The surface this binder covers is a stretch of beta strands and adjoining loops, where aromatic and aliphatic side chains lie among charged and polar ones. It belongs to a single-stranded DNA-binding protein from Carnobacteriaceae.

Target sequence: MNDVSVIGRFVKPIVVKDLGEEKYVINNVLAIPRKKKVEGQQQADFVPIVVWGNLAKLVEKYCQKGNLIGVSGRLNSRQYVTKEGKSMVVVEIIVNDIHLMEGKRYIE

Starting minibinder, 91 residues: GEKYNLNNYDEFSEFSDKAEKLLESGNLKEVAKLLKGVKSDFQLMLVEQILFSDDDPEIIKKLIEVAGFDEDYREMIEQMIEHVEEEYKNQ

In silico complex, binder last:
């Protein structure tokens, strides 16, 4: 089972990249507020998200930067490793569903 | 350059807007300054977001040359470019 649900805000403008052959993608980042806010410390988690296909077109039509949205999807993980063995793991959400939380509704 | 802690939505959003504006104007030296002013934990994620938003991976290669990132960082970004190219080809 690989399911995640979060509520956050788009930190970048909504841009759909057309890869040809009706392949559409949005790459963005959600700012997900942490429950406890401490001044001088990180107060949000910044999580990359990927939206494919028709959902990307609908997000472009109905969403904008700063919208508070509910996202459900799955985690994807990848690793970059240097010749000296230093590594970094990148985790992102592959979005399956989006809900507007601020009076606008995702129309589909 | 300015230092960004990226602690909340407002700080991240302001950083992103500034970086995008500099990229659109072709000001790669200033983009490099912004990236190096951020905690290293965020630098690769931000480079990847730039790579996804730009159609030309040569822009990222030029940015990295201007920024003077070390060999480890360059190696990770080269893998990142390959990943993006494969991802777009296979979807």
């Amino acid at each position: 089972m690989n399911d995640v649900s979060v509520i956050g805000r788009f930190v970048k403008p909504i841009v759909v990249k057309d890869l040809g052959e009706e392949k559409y993608v949005i790459n963005n980042v959600l700012a997900i507020p942490r429950k406890k806010k401490v001044e001088g410390q990180q107060q949000a988690d910044f999580v990359p998200i990927v939206v494919w296909g028709n959902l990307a077109k609908l997000v472009e039509k109905y969403c904008q930067k700063g919208n508070l949205i509910g996202v459900s999807g799955r985690l994807n993980s990848r690793q970059y490793v240097t010749k000296e063995g230093k590594s970094m793991v990148v985790v992102e959400i592959i979005v399956n569903d989006i809900h507007l939380m601020e009076g606008k509704r995702y129309i589909e | 350059g300015e230092k960004y802690n990226l602690n909340n939505y407002d700080e991240f959003s302001e950083f992103s807007d500034k970086a995008e504006k500099l990229l659109e104007s072709g000001n790669l030296k200033e983009v490099a300054k912004l990236l190096k002013g951020v905690k290293s934990d965020f630098q690769l994620m931000l480079v990847e977001q730039i790579l996804f938003s730009d159609d030309d991976p040569e822009i990222i290669k030029k940015l990295i040359e201007v920024a003077g990132f070390d060999e480890d960082y360059r190696e990770m970004i080269e893998q990142m470019i390959e990943h993006v190219e494969e991802e777009y080809k296979n979807q």

Every structure and outcome here is computed, and no binding has been measured. All mutations are in the binder, and each design is built on the current lead, initially the starting sequence.

We begin with D to I at position 41 in helix 3, plus E to Q at position 75 and Y to F at position 88 in helix 5. D41 grazes target M88, E75 contacts target T82 and K83, and Y88 rests on target K17, L19 and V25. Once these mutations are made, the binder is predicted to grip more loosely than the current lead. Q75 keeps its contacts, I41 adds little, and F88 trades target V25 for W52. Two hydrogen bonds disappear elsewhere, which may explain the decline.

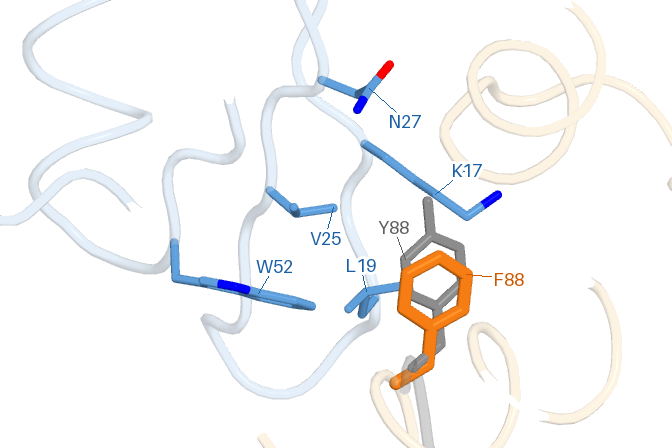
Y to F at position 88 near target K17, L19, V25 and W52, with the old side chain gray, the new one orange and target residues blue. Throughout, dashed lines are the polar contacts of just the one model drawn; only those that persist from model to model count as bonds in the text.

Next come N to L at position 8, F to Y at position 42 and H to Y at position 83. Loop residue N8 makes only glancing contact, F42 lies against target F46, and H83 hydrogen-bonds to target R78. In simulations, this design binds far less favorably, and no reliable binding arrangement emerges. The contacts therefore cannot tell us why.

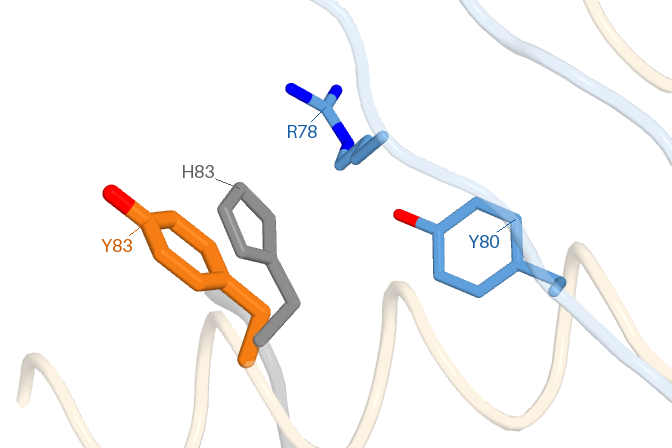
H to Y at position 83, overlaid on the earlier pose, beside target R78 and Y80.

Consider A to V at position 32, in helix 2 without steady target contact, and D to P at position 54, a loop residue whose backbone hydrogen-bonds to target K17. Relative to the current lead, predicted binding is far worse. That bond goes, as does helix 3's packing against target F46, P48 and M88. A stiffer loop or a bulkier valine may displace the helix.

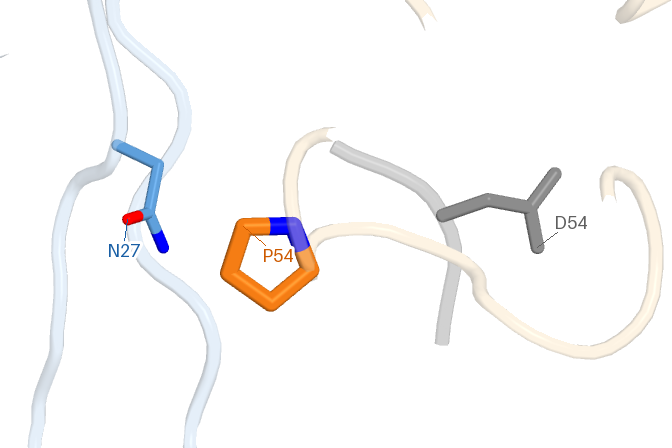
D to P at position 54 near target N27, with the old binder overlaid on the new pose.

Now take K to L at position 39, E to Q at position 48 and Y to I at position 88. K39 brushes target Q42, E48 forms a salt bridge with target R78 and a hydrogen bond with Y80, and Y88 covers the patch around target L19. Here is what they do: they sharply lower predicted affinity. The binder finds no convincing placement, so the lost charge and lost ring are only suspects.

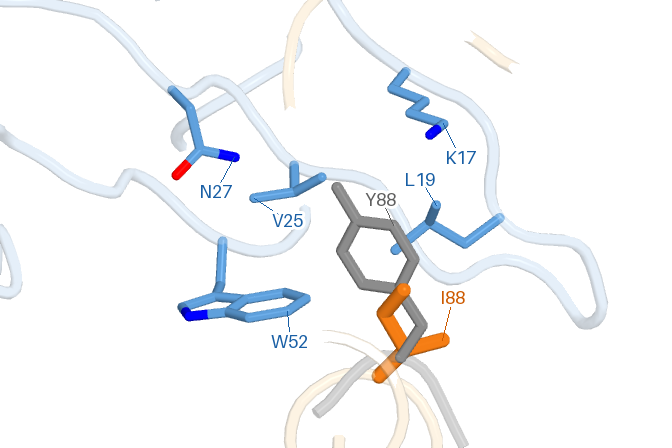
Y to I at position 88 near target K17, L19, V25 and W52.

Another design pairs S to Q at position 53 with E to H at position 75. S53 skims target K17, while E75 hydrogen-bonds to the backbone of target K83. The pair seems to do nothing to predicted binding and is not kept. H75 retains packing but loses the hydrogen bond, perhaps offset by a new salt bridge from binder E71 to target K83.

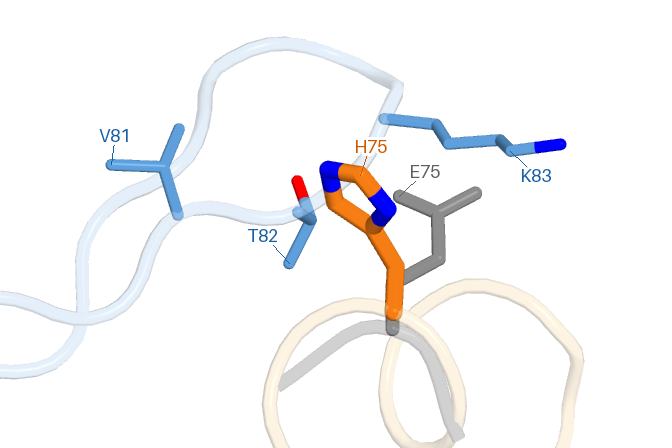
E to H at position 75 beside target V81, T82 and K83.

Turn to Q to D at position 49, M to E at position 76 and Q to N at position 79. Q49 hydrogen-bonds to target K12, M76 nestles among target Y80, T82 and M88, and Q79 reaches the backbone of target V81. There is reason to expect much weaker binding. No dependable complex is predicted, plausibly because a charge enters a largely nonpolar contact while two hydrogen-bonding side chains shorten.

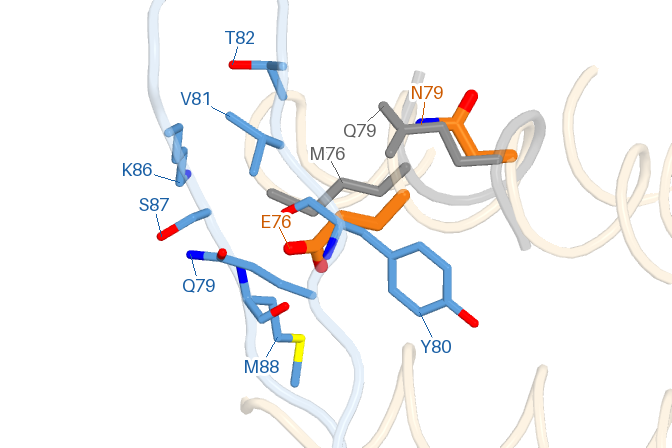
M to E at position 76 and Q to N at position 79, overlaid on the earlier pose, near target Y80, V81, T82 and M88.

Next are L to F at position 6, D to N at position 17 and D to E at position 55. L6 lightly touches target F46, while D17 and D55 form salt bridges with target K65 and K17, respectively. With these mutations, the binder is expected to hold on more loosely. F6 now leans on target F46, but N17 makes only a hydrogen bond and E55 loses steady contact. The lost charge pairs probably outweigh the added packing.

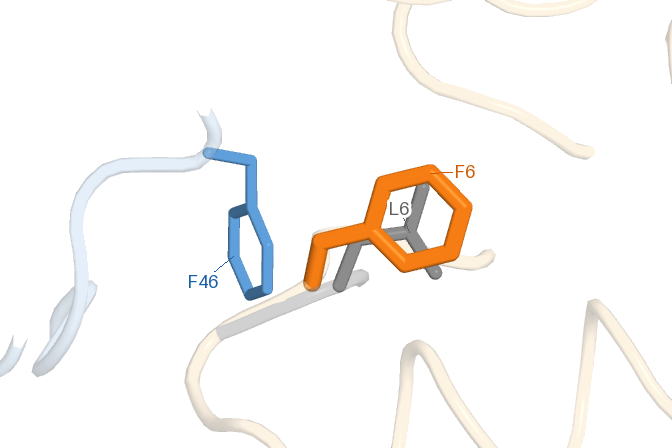
L to F at position 6 beside target F46.

Now try Y to F at position 9 in helix 1, with E to R at position 48 and F to G at position 52 in helix 3. Y9 sits among target R9, V11, A31 and G66, E48 pairs with target R78, and F52 contacts target K17 and N27. The simulated complex is more favorable, and this design becomes the current lead. F9 keeps the same neighbors without its hydroxyl. R48 switches partners, forming a salt bridge with target E92 and a hydrogen bond with N27. The backbones of binder G52 and L51 bond to target N27 and K17, respectively, so removing a ring may let the helix approach more closely. No single mutation can claim the gain.

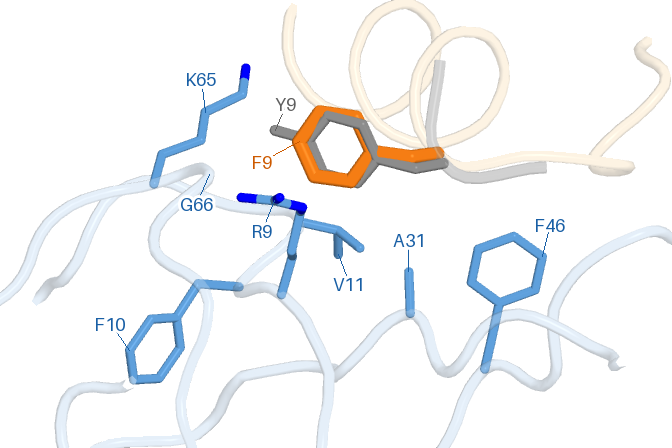
Y to F at position 9 among target R9, V11, A31 and G66.

On this background come M to I at position 76 and H to D at position 83. M76 touches target Y80, T82 and K86 through M88, and H83 now rests on target Y80. This design probably binds better, according to the prediction, and becomes the current lead. I76 keeps target Y80, T82 and M88, while D83 adds a salt bridge to target R78 and a hydrogen bond to Y80. The aspartate may replace the acidic partner that R78 lost at binder position 48, though isoleucine could contribute too.

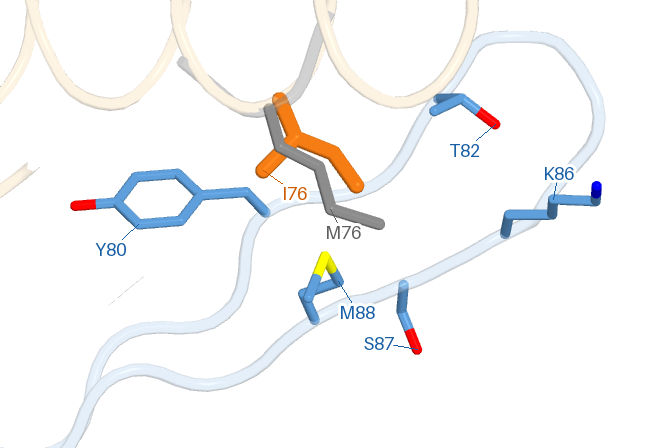
M to I at position 76 beside target Y80, T82 and M88.

Consider F to Q at position 42, Q to N at position 49 and I to M at position 76. F42 meets target F46, Q49 contacts target K12, N28 and V29, and I76 sits as just described. The effect is a large drop in computed affinity. M76 recovers its earlier contacts, but Q42 scarcely reaches target F46, and N49 keeps its hydrogen bonds while leaving target V29. Lost nonpolar packing is a plausible cause.

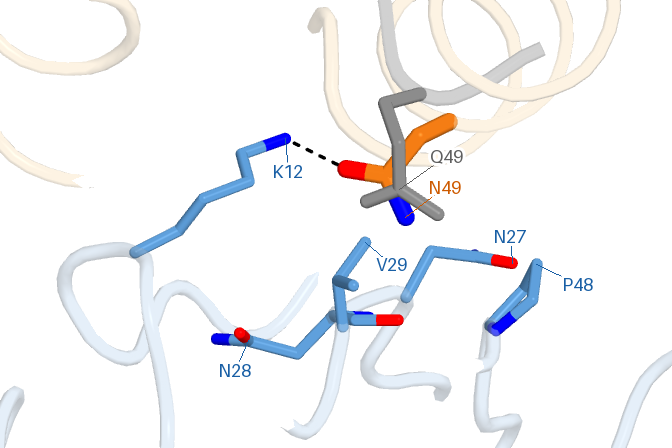
Q to N at position 49 near target K12, N27, N28 and V29.

Take E to V at position 20, E to D at position 75 and D to E at position 83. E20 has no lasting target contact, E75 engages target T82 and K83, and D83 holds target R78 and Y80. The mutations appear to leave modelled binding about the same, and the current lead stays. V20 remains uninvolved and D75 largely withdraws, while E83 preserves both polar interactions, suggesting that either acid fits there.

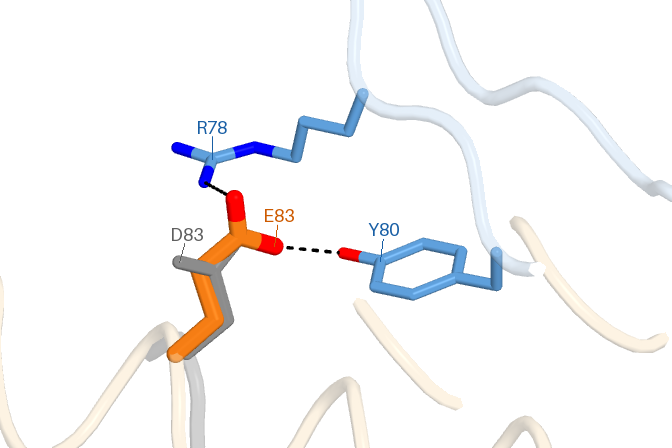
D to E at position 83 beside target R78 and Y80.

The following design combines S to Y at position 16 with D to P at position 54. S16 touches target K12, and the D54 backbone bonds to target K17. We can expect weaker binding. Both new residues pack against those same lysines, but backbone hydrogen bonds from binder positions 52 and 54 vanish. Both designs with P54 fare worse, which suggests, without proving, that proline distorts this segment.

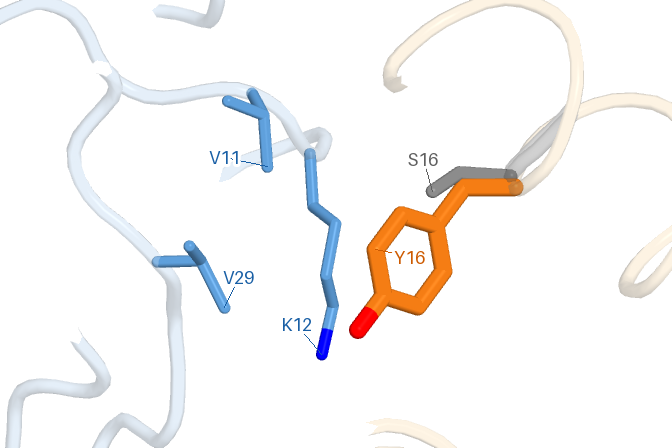
S to Y at position 16 near target V11, K12 and V29.

Now examine N to V at position 7, Q to K at position 79 and D to P at position 83. N7 pairs backbone to backbone with target Q43 and A44, Q79 contacts target Y80 and V81, and D83 pairs with target R78. Once these are made, the predicted grip is far looser. There is no trustworthy pose to inspect, but proline removes the acid and could disrupt helix 5.

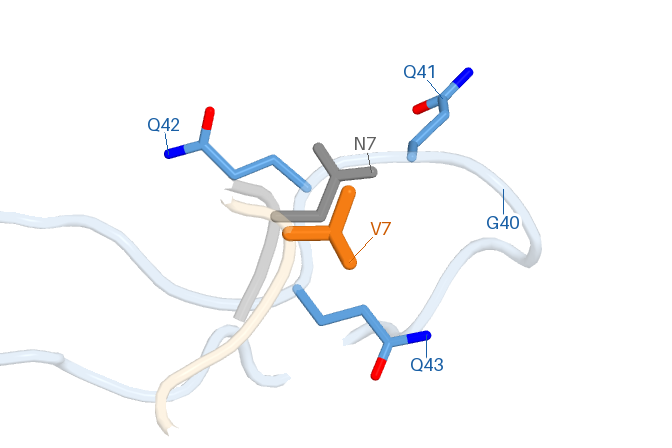
N to V at position 7 beside target G40, Q41, Q42 and Q43.

Next come L to Y at position 6, F to L at position 42 and R to H at position 48. L6 grazes target Q42 and F46, F42 presses on target F46, and R48 links target N27 and E92. In simulations, binding is much less favorable. Y6 stays marginal, L42 loses steady contact, and H48 makes neither of arginine's bonds. Leucine and histidine may simply lack the reach.

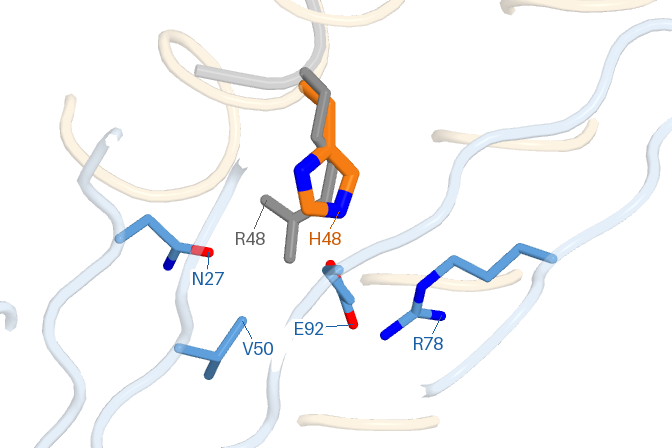
R to H at position 48 near target N27, V50, R78 and E92.

Consider N to T at position 8, S to P at position 40 and Y to M at position 73. N8 brushes target Q43 and F46, S40 begins helix 3 without steady contact, and Y73 lies on target M88. Relative to the current lead, this design is predicted to bind better, and it takes over. T8 and M73 keep similar contacts, P40 just reaches target M88, and binder S13 gains a hydrogen bond to the backbone of target V11. These small shifts do not clearly explain the gain, though proline may stabilize the start of the helix.

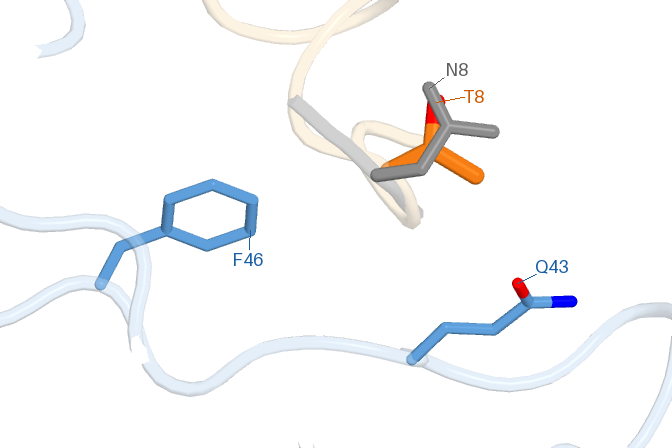
N to T at position 8 beside target Q43 and F46.

Now take Y to I at position 4, M to I at position 45 and S to A at position 53. Y4 has no stable target contact, M45 spans target V29, F46 and P48, and S53 touches the target only lightly. The mutations seem to hurt predicted binding. I4 and A53 make no steady contact, and I45 retains only target P48, suggesting that a shorter, branched side chain covers this patch poorly.

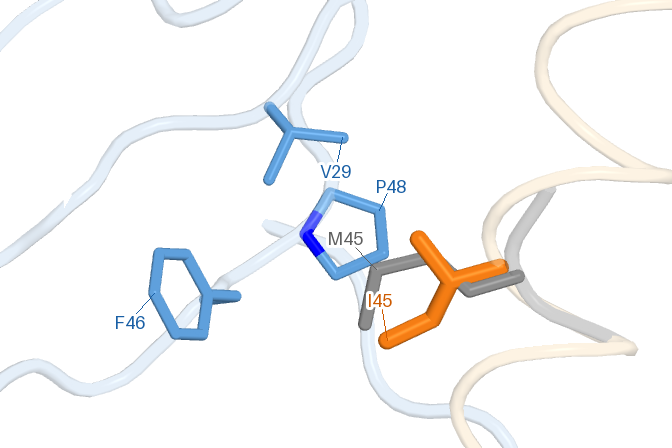
M to I at position 45 near target V29, F46 and P48.

The best design overall therefore carries T8, F9, P40, R48, G52, M73, I76 and D83. It is predicted to bind far better than the start, with a confidently modelled interface.

Its sequence: GEKYNLNTFDEFSEFSDKAEKLLESGNLKEVAKLLKGVKPDFQLMLVRQILGSDDDPEIIKKLIEVAGFDEDMREIIEQMIEDVEEEYKNQ

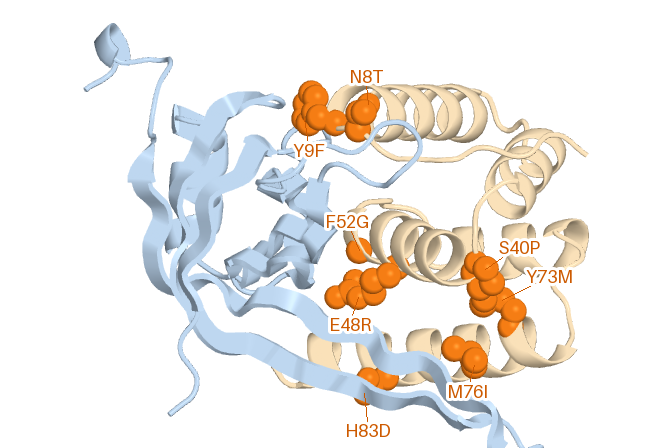
The final complex, with the target pale blue, the binder pale orange and side chains that differ from the start as orange spheres.

What does this target want? The predictions favor nonpolar coverage of its strands: binder F9 and F12 around target V11, F42 against target F46, a long, flexible M45 across target V29, F46 and P48, and hydrophobic residues at positions 44, 73 and 76 around target M88. Binder Y88 covers target L19, V25 and W52.

Around that packing, they favor matched polar partners: R48 for target E92 and N27, Q49 for target K12 and N28, an acid at position 83 for target R78, and D17 for target K65. Backbone hydrogen bonds from binder positions 7, 51, 52 and 54 complete the interface, with glycine at 52.

Because the mutations come in groups, the cautions are inferences. The predictions argue against proline at positions 54 and 83, a charge at 76, replacing the phenylalanine at 42, and shortening the side chains at 45, 48 and 49.